# Editing an antibody Fv against methylated-DNA--protein-cysteine methyltransferase

Target, methylated-DNA--protein-cysteine methyltransferase: MIVNSLTHFVRTIHTPIGVLRIACTEQHIVSLDWNVVSPDEGASHHPLLLQAEHQLLEYIDGTRWAFDLPLEPKGTEFQKKVWTELVNIPAGETRTYTDIAVKVGGREKTRAVGTAIGQNPILIFIPCHRVIGRDGKLTGYAGGLHHKRWLLQHEDPMFH

Starting Fv, with its heavy chain (HC) and light chain (LC) each numbered sequentially: VH: QVQLVQSGAEVKKPGASVKVSCKASGYTITREYIHWVRQAPGQRLEWMGDINLDSGYIGYNQKFKGRVTITRDTSASTAYMELSSLRSEDTAVYYCARWDGLKSISWGQGTLVTVSS VL: DIVMTQSPLSLPVTPGEPASISCRSRQSLNDEDYYYLFAWYLQKPGQSPQLLIYKTSERASGVPDRFSGSGSGTDFTLKISRVEAEDVGVYYCFQVLGNIRTFGGGTKLEIK

Predicted complex (target, then binder):
Amino acid sequence: MIVNSLTHFVRTIHTPIGVLRIACTEQHIVSLDWNVVSPDEGASHHPLLLQAEHQLLEYIDGTRWAFDLPLEPKGTEFQKKVWTELVNIPAGETRTYTDIAVKVGGREKTRAVGTAIGQNPILIFIPCHRVIGRDGKLTGYAGGLHHKRWLLQHEDPMFH
Amino acid sequence: QVQLVQSGAEVKKPGASVKVSCKASGYTITREYIHWVRQAPGQRLEWMGDINLDSGYIGYNQKFKGRVTITRDTSASTAYMELSSLRSEDTAVYYCARWDGLKSISWGQGTLVTVSS
Amino acid sequence: DIVMTQSPLSLPVTPGEPASISCRSRQSLNDEDYYYLFAWYLQKPGQSPQLLIYKTSERASGVPDRFSGSGSGTDFTLKISRVEAEDVGVYYCFQVLGNIRTFGGGTKLEIK
């Protein structure tokens, strides 16, 4: 048996919201972000990446609002607990950082939750952009605040 | 094609409550949000709140929190808006609305609620 | 407490002429730290409101290209390049700032 736990397949996706980089193992999506070093650095045709690209483009077009993809973000047990709660937030809804903290360990964990949210490796598919401050403040986003605003506007049920 | 059909006009006395229904019919889409908006005579439109028909998640305008209750019946594809402790200034046409999936918003026909002594 | 101011309140227009309606928000809507949206609605006489423009400048389905929206910061404008008789009604701006949704006071467009 050959164990290749570090094998990643990488693809660059050209979209109306910029060029994204996606990676998977043989079985799971592990990253999605705008951290593209070269426009065509990843050209894999792995079936999972093509499936993810298809679903992402449907989401951007407004014909899909939930993803059906196997995700496996790498992180601590606390980070994974936070990211699991984020996946449950439907498009068009938002939560506060304190809302998430209560679900994962109590209000005193709000700062730690904010840090875990900012370290989400699979943007959009793990919808960290749906967590905002109580007063509507965006606060931060690993993909940049202009992308966070776009995603929230795109998902707003009064304006799709 | 999505249609929103609202319950009929009502006349109420101050201090009473009113419950307006909004039934959605037509194509089933994901993200079934129903918004409630009112318009008093000669006044601007006011957003009151919304509900996701699938999850039951509710957003309220703080102006109405404590007097408005938004609910749903998932089996009937129906949202309800109940406004309590009615005052004469609550006389308005009450609309429901939803995104229709085609880059536009579908509105119900409106429900006139008249509050008079 | 006035969140947005529309002007003019009444706008009589000769058919075929342009029209411009402005909306001024008390707070800037381009602050990068906040979630915001801006839209325009039309309510024709005796009808429910209809969406005209969303995301500041995007036309809703079925809206003629003679309608355009623009603006940033505190100032937003709806323009009609050539007014037609079917354009009569009350125009409302609409903003979302964070989780607060507010309509403007309205501009009544009339044919003179």

All structures and binding effects described here were predicted by computation, not measured.

## HC Y57I + LC D31E + LC R101V

In the starting design, the first parent, HC Tyr57 lay against target Glu93 and Arg95 and hydrogen-bonded to the Thr94 backbone. The LC Asp31 backbone bonded to target Arg149, and LC Arg101 formed a salt bridge with target Asp156.

Due to these edits, the predicted interaction was severely undermined, and the parent was kept. No reliable pose emerged. Valine cannot form a salt bridge, which offered one possible explanation.

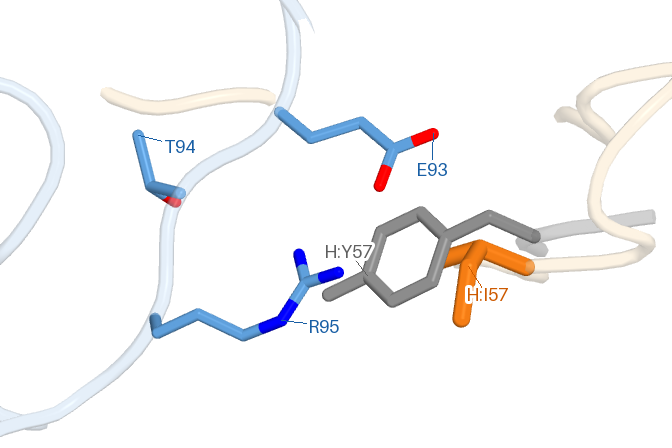
HC Y57I overlaid on the parent's pose near target Glu93, Thr94 and Arg95, with the old side chain gray, the new one orange and target residues blue. In every panel, a dashed line is a polar contact in that particular model; the discussion ignores those that don't recur across predictions.

## LC D33E

LC Asp33 rested against target Lys137 and shared a backbone hydrogen bond with target Leu138.

For the D33E mutant, predicted binding improved, and it became the parent. Glutamate kept the backbone bond and formed a salt bridge with Lys137, although HC Trp99 and HC Ile105 stopped packing against target Met158. The extra methylene probably let the same negative charge reach the lysine.

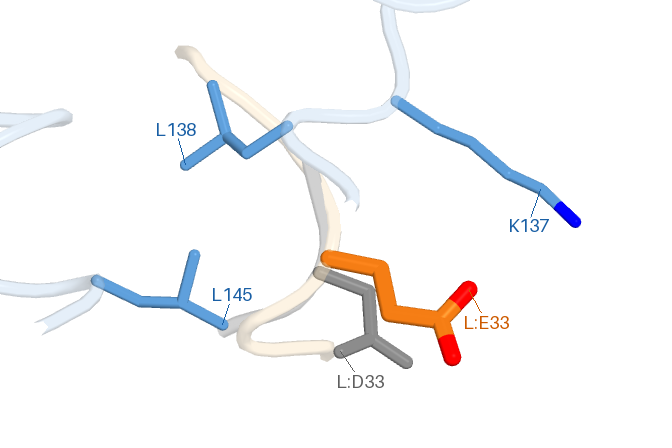
LC D33E beside target Lys137, Leu138 and Leu145.

## HC R31L + HC Y57K + LC A39D

HC Arg31 touched target Trp65 and Glu155, hydrogen-bonding to the latter's backbone. HC Tyr57 met target Glu93, and LC Ala39 met target Phe159.

With these edits, the binder's modelled hold loosened, and they were dropped. The leucine packed against target Gly92 and Pro157, the lysine bonded to the target's Thr94 backbone but sat near the similarly charged Arg95, and the aspartate only grazed target Met158. LC Leu37 and LC Tyr54 lost Phe159, and the LC Arg101 salt bridge disappeared. Charge repulsion and an acid in a hydrophobic patch may both have contributed.

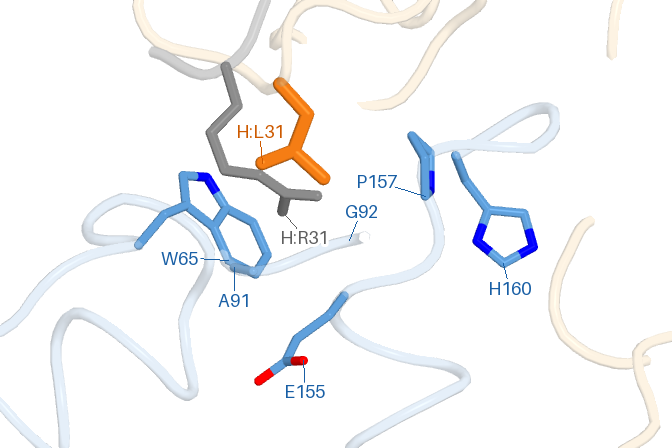
HC R31L among target Trp65, Gly92, Glu155 and Pro157.

## HC Y33T + LC Y35G + LC A39M

HC Tyr33 touched target Pro157, and LC Ala39 touched target Phe159. LC Tyr35 nestled against target Leu138, Leu152 and Gln153 while hydrogen-bonding to Asp156.

Placed in the parent, this set seemed highly unfavorable to predicted binding and was discarded. The complex could not be modelled with confidence. Glycine removes an entire well-connected side chain, making it a plausible cause, though its effect was not isolated.

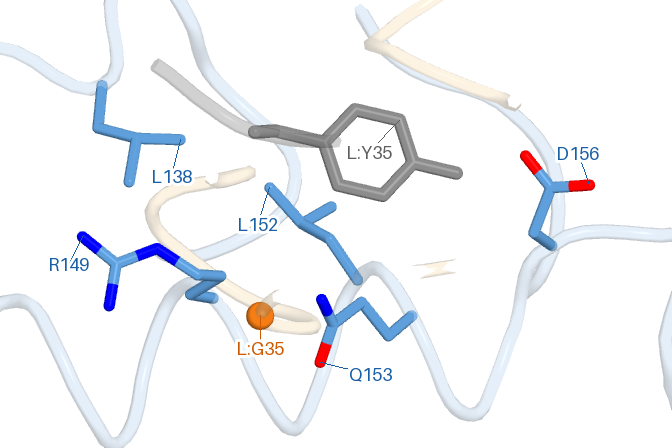
LC Y35G overlaid on the parent's pose, with target Leu138, Leu152, Gln153 and Asp156.

## LC G98P

LC Gly98, in CDR-L3, only brushed target Gly136.

Incorporating G98P left predicted affinity about the same, so the parent stayed. Proline made glancing contact with target Ile132 and Gly136. Elsewhere, HC Ile105 gained packing against target Phe159, and LC Tyr35 against target Arg149, without evident benefit. The position was probably too peripheral to matter much.

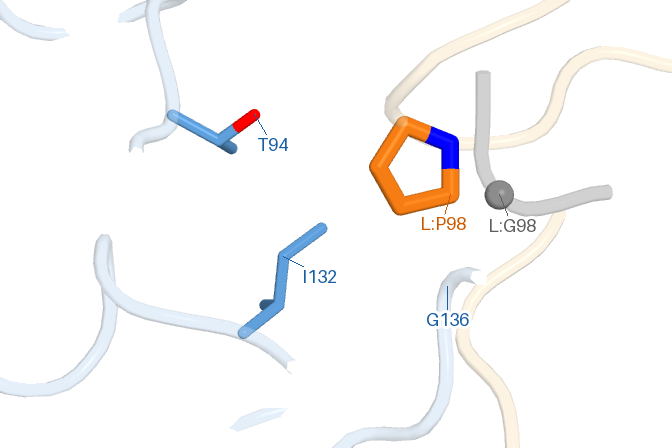
LC G98P near target Thr94, Ile132 and Gly136.

## HC W99I + LC Y34S

HC Trp99, in CDR-H3, lay against target Phe159 and His160 and bonded to the His160 backbone. LC Tyr34 covered target Gly136 and Lys137, with its backbone bonded to target Arg149.

Due to this pair, the computed interaction was greatly weakened, and neither edit was kept. There was no dependable pose to inspect. Serine may have left the target's Gly136 loop poorly covered, or branched isoleucine may have fitted badly in CDR-H3.

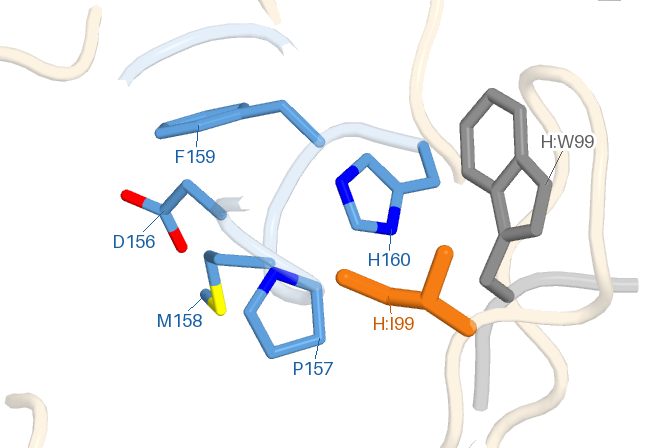
HC W99I with target residues Asp156 through His160.

## HC Y57E + HC W99H + LC E33Y

HC Tyr57 contacted target Glu93, HC Trp99 contacted target Phe159 and His160, and LC Glu33 paired with target Lys137.

For this mutant, predicted binding deteriorated sharply, and the parent stood. Without a trustworthy pose, the reasons remained guesses: tyrosine could not preserve the Lys137 salt bridge, and the new glutamate might have repelled Glu93.

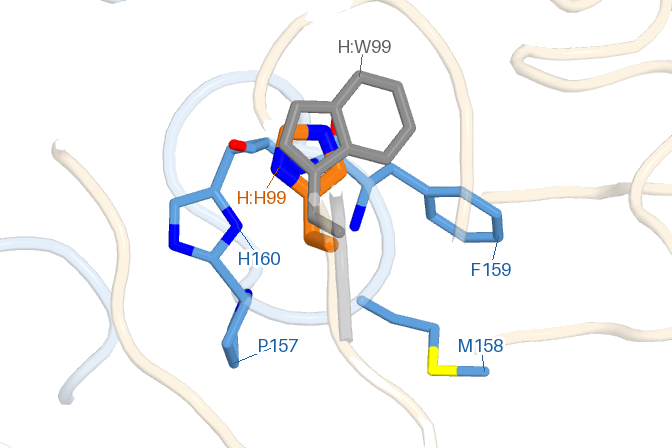
HC W99H overlaid on the parent's pose, with target Pro157 through His160.

## LC L37Y

LC Leu37, in CDR-L1, sat against target Gln153, Asp156 and Phe159.

With L37Y, the modelled hold was essentially unchanged, and leucine was retained. Tyrosine still packed against Gln153 and Phe159 but no longer against Asp156. The site apparently accepted a larger side chain without rewarding it.

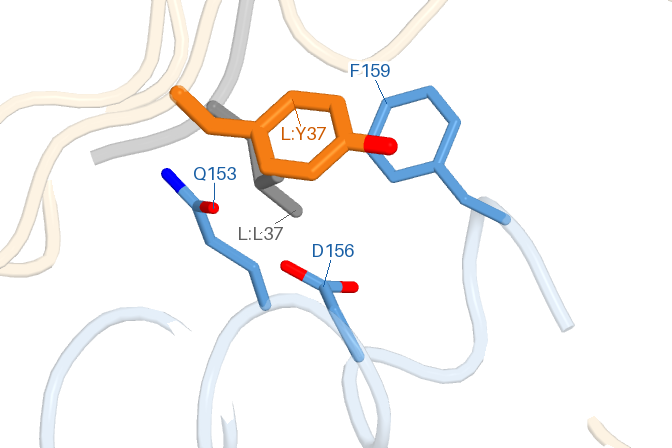
LC L37Y beside target Gln153, Asp156 and Phe159.

## HC Y57F

HC Tyr57, in CDR-H2, leaned on target Glu93.

In the parent, Y57F seemed inconsequential for predicted binding and was not adopted. Phenylalanine packed against target Glu93 and Arg95. Since this edit removed only the hydroxyl, it suggested that the ring alone sufficed here.

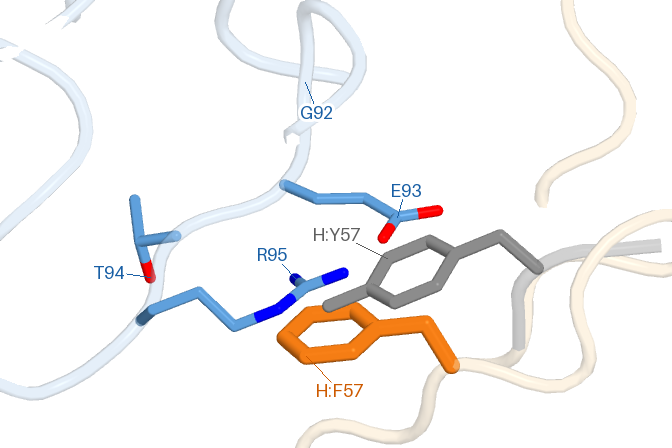
HC Y57F beside target Gly92 through Arg95.

## HC Y57H + LC E33I + LC Y34Q

HC Tyr57 touched target Glu93. In CDR-L1, LC Glu33 made its salt bridge to target Lys137, while LC Tyr34 lay over that lysine and Gly136.

Incorporating these edits reduced predicted affinity, and they were set aside. Histidine still met Glu93. Isoleucine kept the backbone bond to target Leu138 but lost the salt bridge, and glutamine merely skimmed the target's Asp135 to Leu138 loop and Arg149. A looser fit around Lys137 was the likely reason.

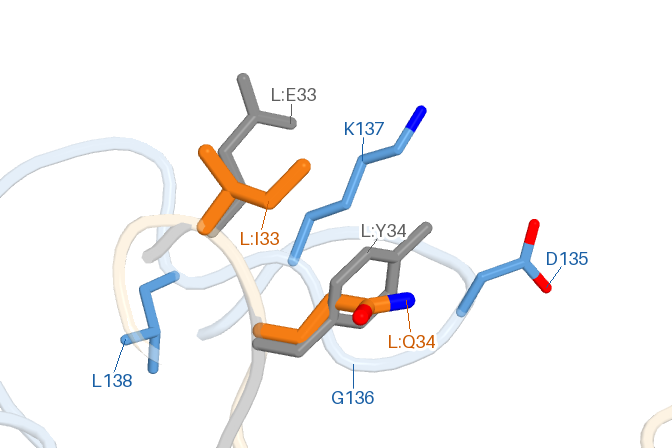
LC E33I + LC Y34Q against target Asp135 through Leu138.

## HC T30V + HC I105F + LC Y36F

HC Thr30 and HC Ile105 lightly touched target Trp65 and Met158, respectively. LC Tyr36 packed against target Arg149 and bonded through its backbone to target Gln153.

Due to these edits, the predicted interaction was badly undermined, and the parent remained. No credible pose was obtained, and the old contacts did not explain so large a loss: phenylalanine could in principle have preserved both the packing and the backbone bond of LC Tyr36.

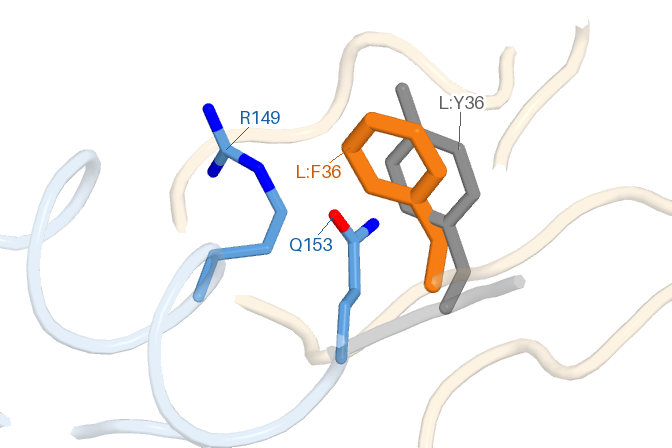
LC Y36F beside target Arg149 and Gln153.

## LC Y35L

LC Tyr35 spanned the target's loop residue Leu138 and helix residues Leu152 and Gln153, and hydrogen-bonded to Asp156.

For the Y35L mutant, predicted binding deteriorated, so tyrosine stayed. Of those contacts, leucine retained only Leu152. LC Ala39 also lost target Phe159, while HC Trp99 gained target Pro157. This single edit suggested that hydrophobicity was not enough, and that the site favored tyrosine's reach and hydrogen bonding.

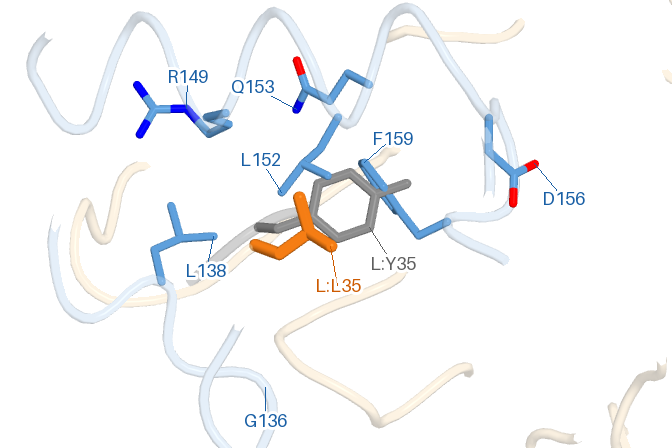
LC Y35L among target Leu138, Leu152, Gln153 and Asp156.

## LC Y34E + LC Y35L + LC A39E

LC Tyr34 covered target Gly136 and Lys137, LC Tyr35 reached from target Leu138 to Asp156, and LC Ala39 adjoined target Phe159.

Placed in the parent, these edits appeared strongly unfavorable to computed binding and were rejected. The pose was uncertain. The loss exceeded that of Y35L alone, implying further harm from one or both glutamates, perhaps through lost ring packing or a charge beside Phe159.

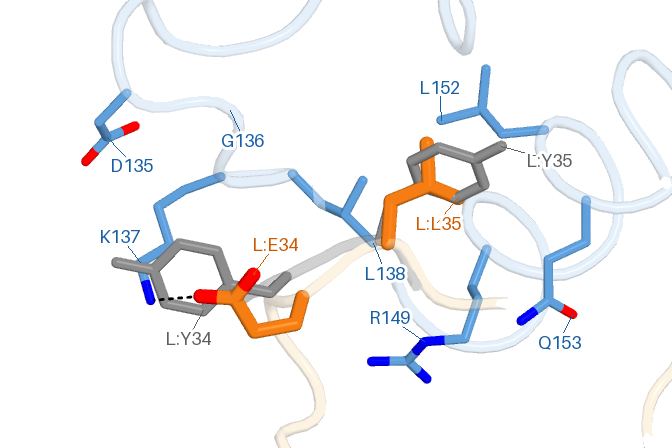
LC Y34E + LC Y35L near target Gly136, Lys137, Leu138, Leu152 and Gln153.

## HC Y33F + HC W99Q

HC Tyr33, in CDR-H1, rested on target Pro157. HC Trp99 packed against target Phe159 and His160 and bonded to the His160 backbone.

Incorporating this pair greatly boosted predicted affinity, and the mutant became the parent. Phenylalanine contacted target Gly92 and Glu93 as well as Pro157, while glutamine packed only against His160. Losing the hydroxyl may have let the ring settle closer, and a slimmer, flexible residue may have better accommodated the target's C-terminus. Neither edit was tested alone, so the credit could not be divided.

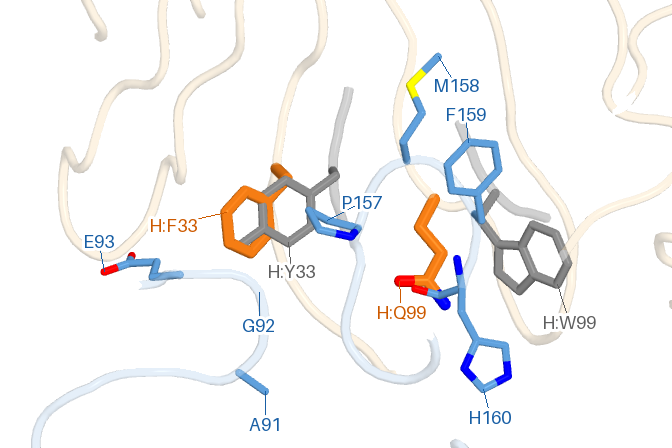
HC Y33F + HC W99Q with target Gly92, Glu93 and Pro157 through His160.

## HC G101S + HC L102P

In CDR-H3, HC Gly101 had no persistent target contact, and HC Leu102 touched target Gly62 and Thr63.

With these edits, the predicted hold was about the same, and they were not carried forward. Serine made no lasting contact, and proline kept only Gly62. LC Glu32 gained a salt bridge to target Arg149, while HC His35 lost a hydrogen bond to the target's Pro157 backbone. These shifts may have offset each other.

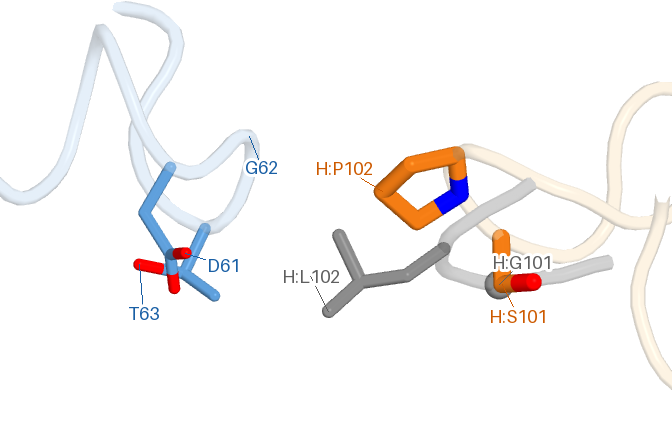
HC G101S + HC L102P near target Asp61, Gly62 and Thr63.

## HC E32Y + HC L53P + HC I58T

HC Glu32 in CDR-H1, and HC Leu53 and HC Ile58 in CDR-H2, all lacked consistent contact with the target.

Due to these edits, the modelled interaction was reinforced, and the mutant became the parent. The tyrosine only grazed target His160, and the proline and threonine made no regular contact. However, HC Phe33 gained packing against His160, and HC Gln99 against target Met158 and Phe159. HC Arg31 gave up target Trp65, Ala91 and its bond to the Glu155 backbone. The benefit was probably indirect, through reshaped loops, and could not be assigned to one edit.

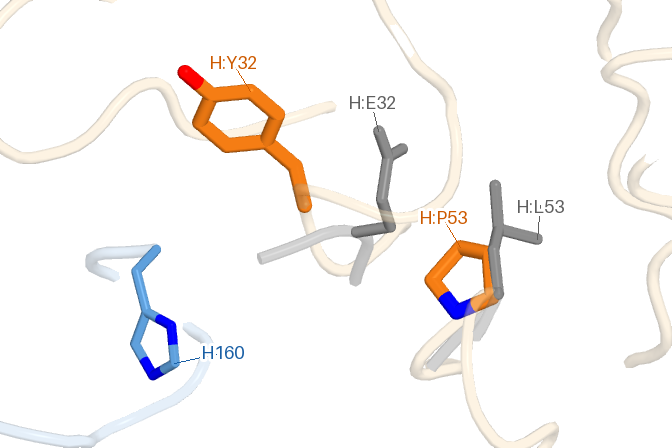
HC E32Y + HC L53P with target His160.

## HC G101P + LC Y35I + LC R101Q

HC Gly101 brushed target Phe159 and His160. LC Tyr35 shared a backbone bond with target Gly136, packed against Leu138, Leu152 and Gln153, and hydrogen-bonded to Asp156, the salt-bridge partner of LC Arg101.

For this mutant, predicted binding deteriorated steeply, and the parent was kept. No reliable pose showed the new contacts, but replacing both of these partners of target Asp156 was a plausible cause.

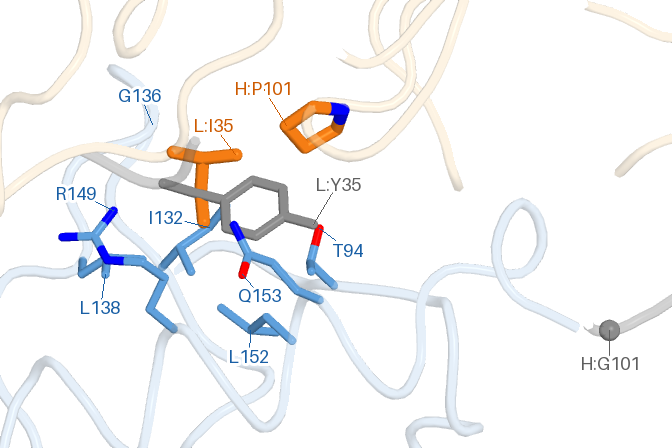
HC G101P + LC Y35I with target Gly136, Leu138, Leu152 and Gln153.

## The final design

The best design carried LC D33E + HC Y33F + HC W99Q + HC E32Y + HC L53P + HC I58T. It had a confidently modelled interface and was predicted to bind far better than the starting Fv.

Final sequence: VH: QVQLVQSGAEVKKPGASVKVSCKASGYTITRYFIHWVRQAPGQRLEWMGDINPDSGYTGYNQKFKGRVTITRDTSASTAYMELSSLRSEDTAVYYCARQDGLKSISWGQGTLVTVSS VL: DIVMTQSPLSLPVTPGEPASISCRSRQSLNDEEYYYLFAWYLQKPGQSPQLLIYKTSERASGVPDRFSGSGSGTDFTLKISRVEAEDVGVYYCFQVLGNIRTFGGGTKLEIK

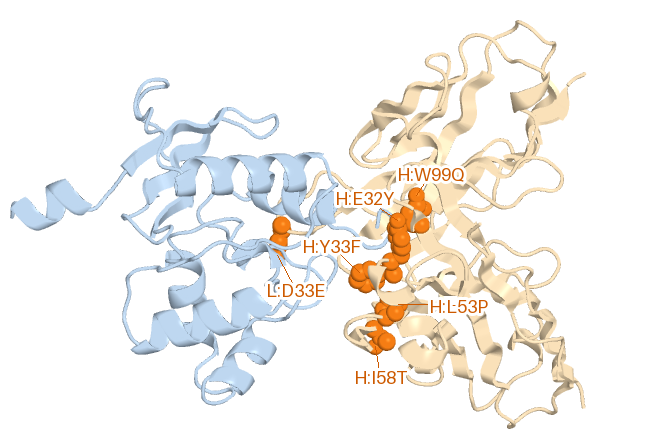
The whole final complex, with the target pale blue, the binder pale orange and side chains that differ from the start as orange spheres.

## What this target wants from a binder

The predictions favored a CDR-L1 that spanned the target's Asp135 to Leu138 loop and the helix bearing Arg149 and Gln153. Single edits gave the clearest evidence: glutamate outperformed aspartate at LC 33, opposite target Lys137, and tyrosine outperformed leucine at LC 35. LC Tyr34, LC Tyr36 and LC Arg101, which paired with target Asp156, also looked worth preserving, though they were only changed in combinations.

Around the target's Pro157 to His160 tail, the models favored phenylalanine at HC 33 together with glutamine at HC 99, helped by nearby loop edits that made little contact themselves. Leucine or tyrosine served at LC 37 against target Phe159, and tyrosine or phenylalanine served at HC 57 against target Glu93.

The predictions argued against shrinking the CDR-L1 tyrosines or removing the salt bridges to target Lys137 and Asp156. Charged residues at HC 57, and acidic or bulkier ones in place of LC Ala39, also appeared only in mutants predicted to bind worse, although other edits always accompanied them.